User: A proline sits within a helix at the site where a nanobody is modelled on its target, an HTH tetR-type domain-containing protein from Actinomycetes.

Target: MSTDATPATDTRELIVAAAFTCFGRQGLQKATIVDIAKQAGVSRSTIYEYFSDKAAIVEACAEHASERFYREMAKAMDRGGTLEERLCAAAVFVTQARRVIASEKYFDEDAISLLLTKDAAVLLRECVEFFAPYLAAARLTGEVRKDLDVEAAGEWFARILFSLFSTPSPTLNLDDPDVTAEFVRAHVVRGFASERPRRR

Starting nanobody: EVQLVESGGGVVQPGGSLRLSCAASGFISFPGFNYWYRQAAGIERELIAAIYRTGKGAYVDSVKGRFTISRDNSENTMYLQMNSLRAEDTGLYYCATFVFLAGRFFRTYWGQGTLVTVSS

The predicted pose of the binder on its target:
């Protein structure tokens, strides 16, 4: 939901949009149900018709933000002509997005850190599912080895993305897109590729 | 809720052509990956063509050069143009779409299938 106050939407979406505004202005900890109700132009009791508490609203905002994140990541991946190029682009998107997200008031760094640890299994599953079609298409085109366990490869890659997002590198400048791309190419997805023709 | 409806199947002679359509209704237009699968009798469903977000198609070797996947986002419809049909192309053809839905993670939706029979 955008911050645009034009066409009427359902009440739930108005509440989520208002919550985004309040979280961006005040942070997740300081924003209250009363603040969100005022911003949305509804009563507190109307909020409770849709959400049991602030945590439920935070979850709805996180789901919306996650959808936006994956949509933008998919757009970044569209430039790649091969699976390898697409996965490198995804990793670059993740490292660049961390910097952008950290500068936005809505994405409180402490709240993001808690999500990445407390809800990690849910977030990991989401990421694995996102990459599944890319790996399936790559099997169709012969880009990956025939014995690749697509599910395990997807989880492997997703775990590396989580690490690239959350953990600074002791040896690499991951803010440099070329460094990130080369790390992924050389060390993360090298084992996915179909075997090269044998030397004599 | 997304619903997919295939059409355009039928009986055709070897060497003939068919154009399959897959119309989507409900929550989304086709914003992600879209696929065609086929299922011959007694065999598991086989992915045969995919169309990327960019509109670029990918194909299994057995149909490459004969089949073309395409999409019309304004009509919420995906197509499979099948040329130079062979007896081995006989089967039930399914469209599928992979989407991200609010309140849900990623989900694949399937059509009911449309039958293609290639026989003399």
């Amino acid at each position: 939901m955008s911050t645009d106050a034009t066409p009427a939407t359902d009440t739930r979406e108005l509440i989520v949009a208002a919550a985004f505004t309040c979280f961006g202005r005040q942070g997740l900890q300081k924003a209250t149900i009363v603040d969100i109700a005022k911003q949305a132009g509804v009563s507190r009791s109307t909020i409770y018709e849709y959400f049991s508490d602030k945590a439920a609203i935070v979850e709805a905002c996180a789901e919306h933000a996650s959808e936006r994140f994956y949509r933008e990541m998919a757009k970044a991946m569209d430039r790649g002509g091969t699976l390898e190029e697409r996965l490198c682009a995804a990793a670059v998107f993740v490292t660049q997005a961390r910097r952008v997200i950290a500068s936005e008031k809505y994405f409180d760094e402490d709240a993001i850190s808690l999500l990445l640890t407390k809800d990690a299994a849910v977030l990991l599953r989401e990421c694995v599912e996102f990459f599944a079609p890319y790996l399936a298409a790559a099997r169709l085109t012969g880009e990956v080895r025939k014995d690749l366990d697509v599910e395990a490869a997807g989880e492997w890659f997703a775990r590396i993305l989580f690490s690239l997002f959350s953990t600074p590198s002791p040896t690499l400048n991951l803010d440099d897109p070329d460094v990130t791309a080369e790390f992924v190419r050389a060390h993360v997805v090298r084992g996915f590729a179909s075997e090269r023709p044998r030397r004599r | 809720e997304v619903q997919l409806v295939e059409s355009g199947g039928g009986v055709v002679q070897p060497g003939g052509s068919l154009r399959l359509s897959c119309a989507a209704s409900g929550f989304i237009s086709f914003p992600g990956f879209n696929y065609w699968y086929r299922q011959a009798a007694g065999i598991e469903r086989e992915l045969i063509a995919a169309i990327y977000r960019t509109g670029k198609g990918a194909y299994v070797d057995s149909v490459k050069g004969r089949f073309t996947i395409s999409r019309d986002n304004s009509e919420n419809t995906m197509y499979l143009q099948m040329n130079s049909l062979r007896a081995e192309d006989t089967g039930l053809y399914y469209c599928a779409t992979f989407v991200f839905l609010a309140g849900r993670f990623f989900r694949t939706y399937w059509g009911q299938g449309t039958l293609v029979t290639v026989s003399s």

What surrounds that proline?

Expert: Every structure and binding effect here comes from computation, not measurement. Numbering is sequential along each chain, with no antibody scheme.

The proline, target P133, lies against binder F33 of CDR1 and F98 of CDR3. The binder's CDR2 meets target D78 and R86, while CDR3 extends over a glutamate-rich helical surface. Each trial is compared with the baseline, the best design so far.

User: Which label fits R104H in CDR3: beneficial, detrimental or neutral?

Expert: Detrimental, by a large predicted margin, so the baseline stays. Binder R104 has no consistent partner in the starting design, and the histidine variant cannot be placed reliably on the target. The contacts do not explain this loss.

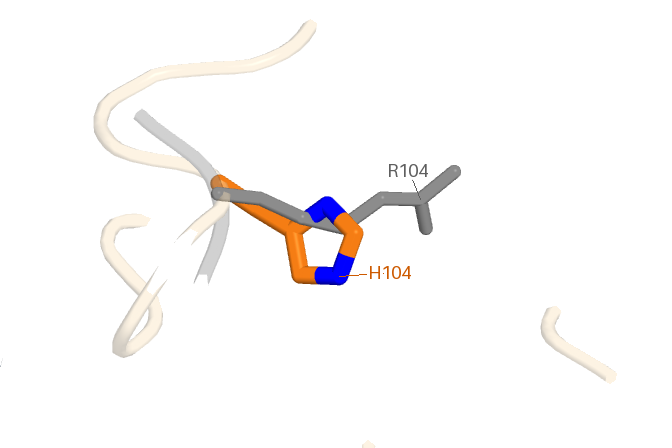
R104H, with the old side chain gray and the new one orange; target residues are blue in close-ups, but none is near enough to draw here. Here and below, any dashes link polar atoms that lie close in one sampled model; some don't hold up in repeat predictions, and the text doesn't count them.

User: Does K56S in CDR2 strengthen or weaken the complex?

Expert: It greatly weakens the predicted complex and is set aside. Binder K56 sits near target R86, so removing its positive charge might seem helpful, yet the serine variant has no well-defined binding position. That charge pairing cannot account for the result.

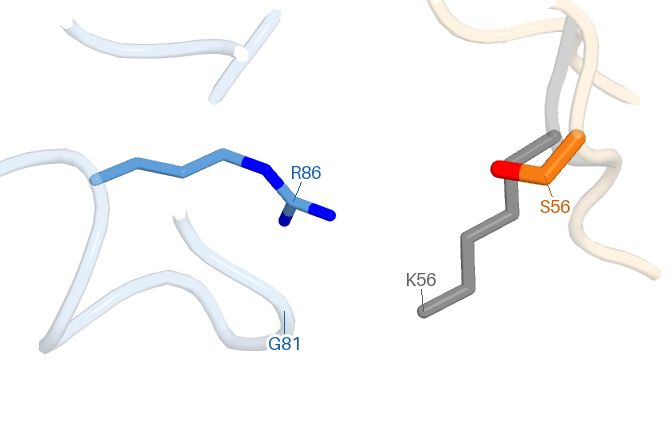
K56S, overlaid on the baseline's pose, with target G81 and R86.

User: With R53T, also in CDR2, would you call the binder stronger or weaker?

Expert: Much weaker, as predicted, so R53 stays. This binder arginine rests against target A74 and D78 and forms a salt bridge with D78. With threonine, the placement becomes uncertain, probably because a short, neutral side chain cannot replace that bridge.

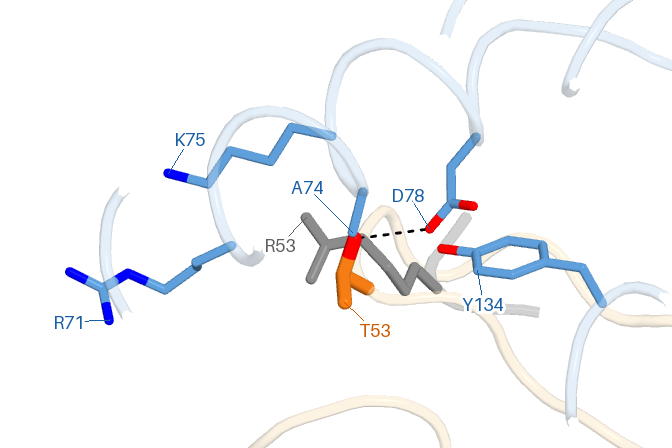
R53T with target R71, A74, K75, D78 and Y134.

User: Would F100N in CDR3 disrupt binding?

Expert: Yes, predicted binding is badly disrupted, and the edit is dropped. Binder F100 lies against target E67, whereas the asparagine variant finds no convincing fit. A small amide may offer too little surface to replace the ring.

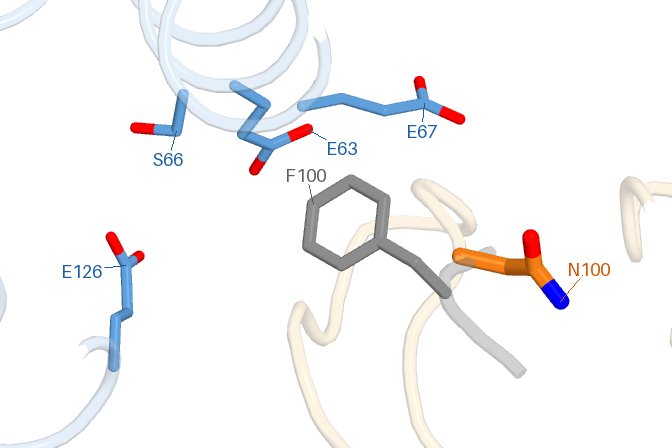
F100N with target E63, S66, E67 and E126.

User: Could R53Q cost the binder some of its grip?

Expert: Yes, the modelled grip loosens sharply, and the baseline stands. Glutamine is longer than threonine and can donate hydrogen bonds, but it also leaves the complex ill-defined. Both replacements lose the charge that pairs with target D78, suggesting that polarity alone is insufficient.

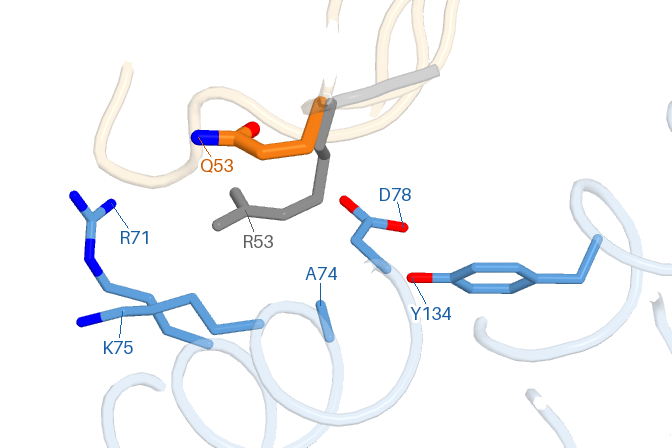
R53Q with target R71, A74, K75, D78 and Y134.

User: Is complex formation favoured or disfavoured by A102R in CDR3?

Expert: Favoured in the prediction, and A102R enters the baseline. The alanine has no regular contact, and the new arginine sits near target R12, a like charge that hardly explains a gain. However, binder R104 acquires a salt bridge to target E59. The edit may help indirectly, by settling the loop against this mostly acidic surface.

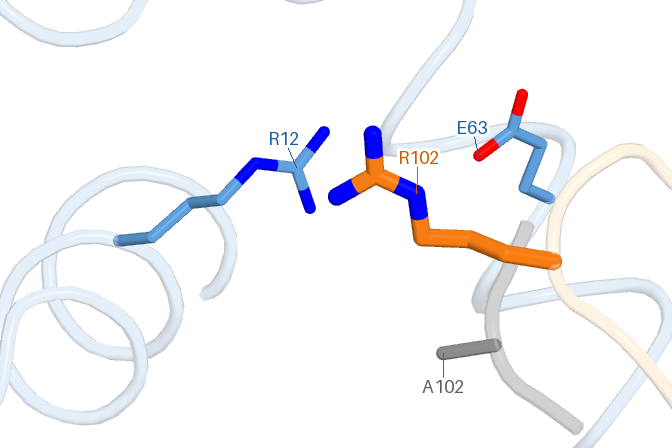
A102R with target R12 and E63.

User: On that baseline, is R104H beneficial, detrimental or neutral?

Expert: Detrimental, the prediction says, so it is not kept. Binder R104 now forms salt bridges with target E59 and D119 and lies along A62, E63 and S66. Histidine holds none of these contacts, plausibly because it is shorter and mostly uncharged. Binder F105 gains packing against target S66 and E126, apparently too little to compensate.

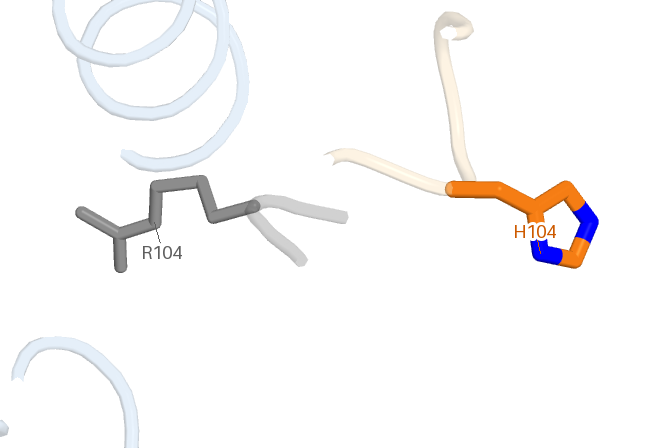
R104H, with the baseline overlaid on the variant's pose and no target residue near enough to draw.

User: Does K56G strengthen the complex or weaken it?

Expert: It is predicted to weaken it greatly, so K56 remains. Like serine, glycine removes the charge beside target R86 and leaves the binder without a dependable placement. Lysine's long side chain may supply something that outweighs the repulsion, though its contacts here do not show what.

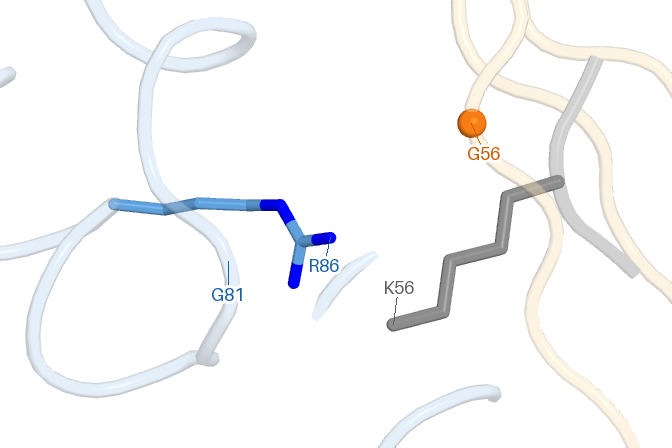
K56G with target G81 and R86.

User: Would F30R in CDR1 make a stronger or weaker binder?

Expert: A far weaker one in the model, and the baseline is unchanged. Binder F30 nestles against target Y70 and R71 in this baseline, while the variant has no clear bound arrangement. Losing the aromatic packing and putting a positive charge beside R71 could both contribute.

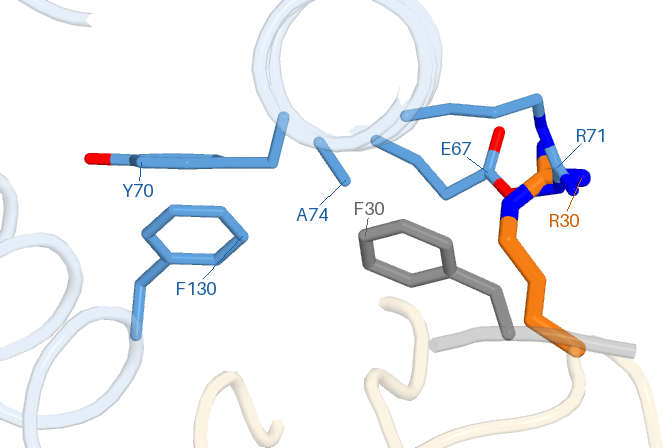
F30R, overlaid on the baseline's pose, with target E67, Y70, R71, A74 and F130.

User: Would R104K disrupt binding?

Expert: Yes, computed binding suffers, and arginine stays. Lysine keeps the charge but makes no lasting contact, losing the bridges to target E59 and D119. Binder F105 gains packing with target E126, while binder F98 loses target F130 and binder F106 loses target E129. On this baseline, arginine's reach and broad hydrogen-bonding tip seem to matter beyond its charge.

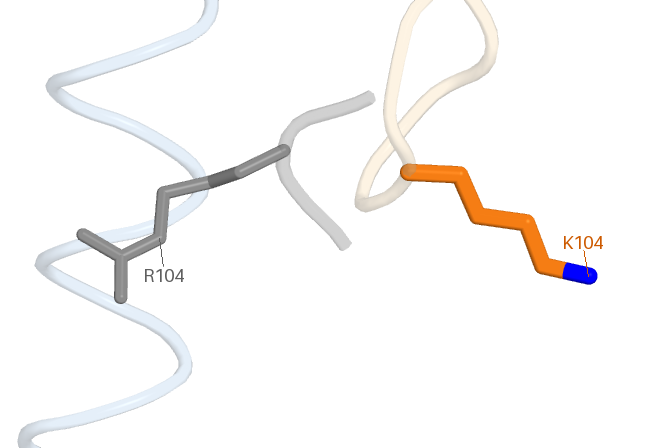
R104K, with the baseline overlaid on the variant's pose and no target residue near enough to draw.

User: Could F100H loosen the binder's grip?

Expert: No, the predicted grip tightens, and F100H joins A102R in the baseline. Phenylalanine touches target S66 and E67; histidine keeps the E67 contact and adds a hydrogen bond to target E126. Binder R104 also gains packing against target V122 and a backbone hydrogen bond with target R125.

Histidine may suit this acidic patch because it is both a ring and polar. Asparagine offers polarity without the ring, although its trial uses an earlier baseline.

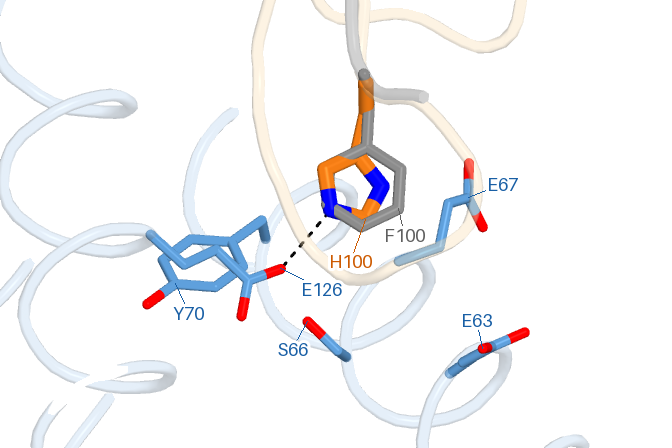
F100H with target E63, S66, E67, Y70 and E126.

User: Does T54K in CDR2 favour or disfavour complex formation?

Expert: Formation is strongly disfavoured in the prediction, so T54 is retained. This binder threonine sits against target D78. Lysine might look like a natural partner for that acid, but the variant cannot be positioned with confidence. Perhaps the longer chain crowds the spot where binder R53 already pairs with D78.

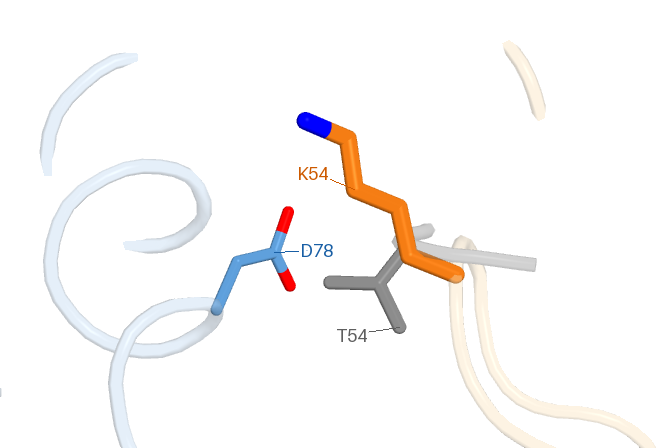
T54K with target D78.

User: How would you label F98V in CDR3: beneficial, detrimental or neutral?

Expert: Beneficial, as computed, and it is carried forward with A102R and F100H. Binder F98 contacts target F130 and P133, while valine keeps only P133. Meanwhile, binder H100 gains packing against target Y70. The smaller hydrophobic side chain may give the neighbouring loop room to settle.

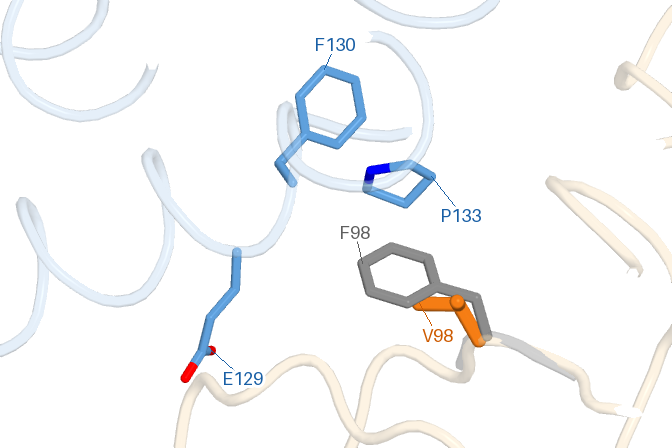
F98V with target E129, F130 and P133.

User: Does P31D in CDR1 strengthen or weaken the complex?

Expert: Neither; predicted binding is about the same, and the baseline keeps proline. Neither side chain makes a persistent target contact, which probably explains the tolerance.

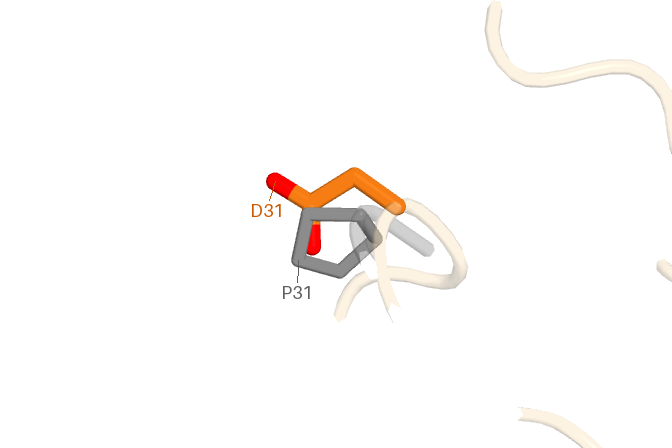
P31D, with no target residue near enough to draw.

User: If R104H is made on the current baseline, is the binder stronger or weaker?

Expert: Neither; it is predicted to be comparable, and the baseline keeps R104. Arginine bridges to target E59 and D119 and lies against A62, E63, S66, V122 and E126. This time histidine also engages, hydrogen-bonding to target E59 and E126 and touching A62, E63, V122, L123 and E126.

The loop carrying F100H and F98V may hold a shorter side chain within reach, though no trial separates their roles in this tolerance. The cost of an edit can depend on its neighbours.

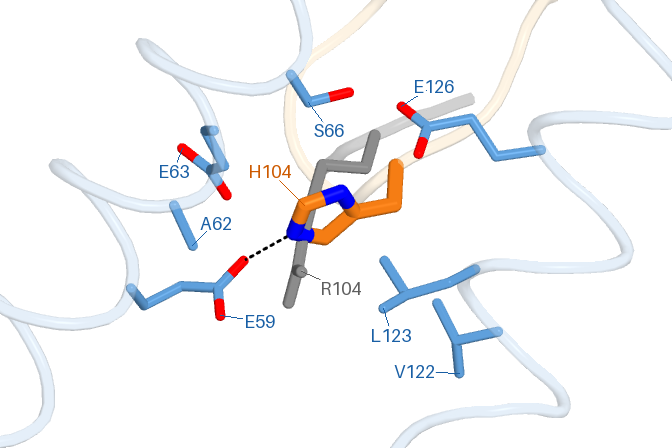
R104H with target E59, A62, E63, S66, V122, L123 and E126.

User: Which variant ranks best overall?

Expert: The one carrying F98V, F100H and A102R. It ranks far above the start in predicted binding, and its interface is modelled with confidence.

Its sequence: EVQLVESGGGVVQPGGSLRLSCAASGFISFPGFNYWYRQAAGIERELIAAIYRTGKGAYVDSVKGRFTISRDNSENTMYLQMNSLRAEDTGLYYCATVVHLRGRFFRTYWGQGTLVTVSS

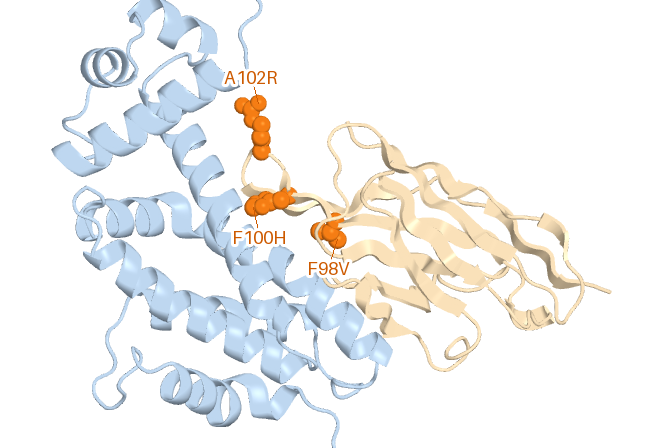
The whole complex, with the target pale blue, the binder pale orange and the side chains of V98, H100 and R102 as orange spheres.

User: What does this target want from a binder?

Expert: The predictions favour hydrophobic cover around target P133, supplied by binder F33, Y35 and V98, with valine preferred to phenylalanine at 98. Binder F106 lies against target Y70 and F130, binder Y52 hydrogen-bonds to target R86, and framework L47 and V60 cover target L140. Of these binder positions, only 98 is varied.

In CDR2, they favour arginine at 53 to pair with target D78, a compact threonine at 54, and lysine at 56, which hydrogen-bonds to the backbone of target G81 in the best design.

In CDR3, they favour a polar ring at 100 for target E67, Y70 and E126, and arginine over alanine at 102. Position 104 appears to need a side chain that reaches target E59: arginine serves, and histidine matches it only with F100H and F98V also present.

The edits to avoid, by these predictions, are neutralising 53, shortening 56, putting long positive side chains at 30 or 54, trading the ring at 100 for a small amide, and treating lysine as interchangeable with arginine at 104.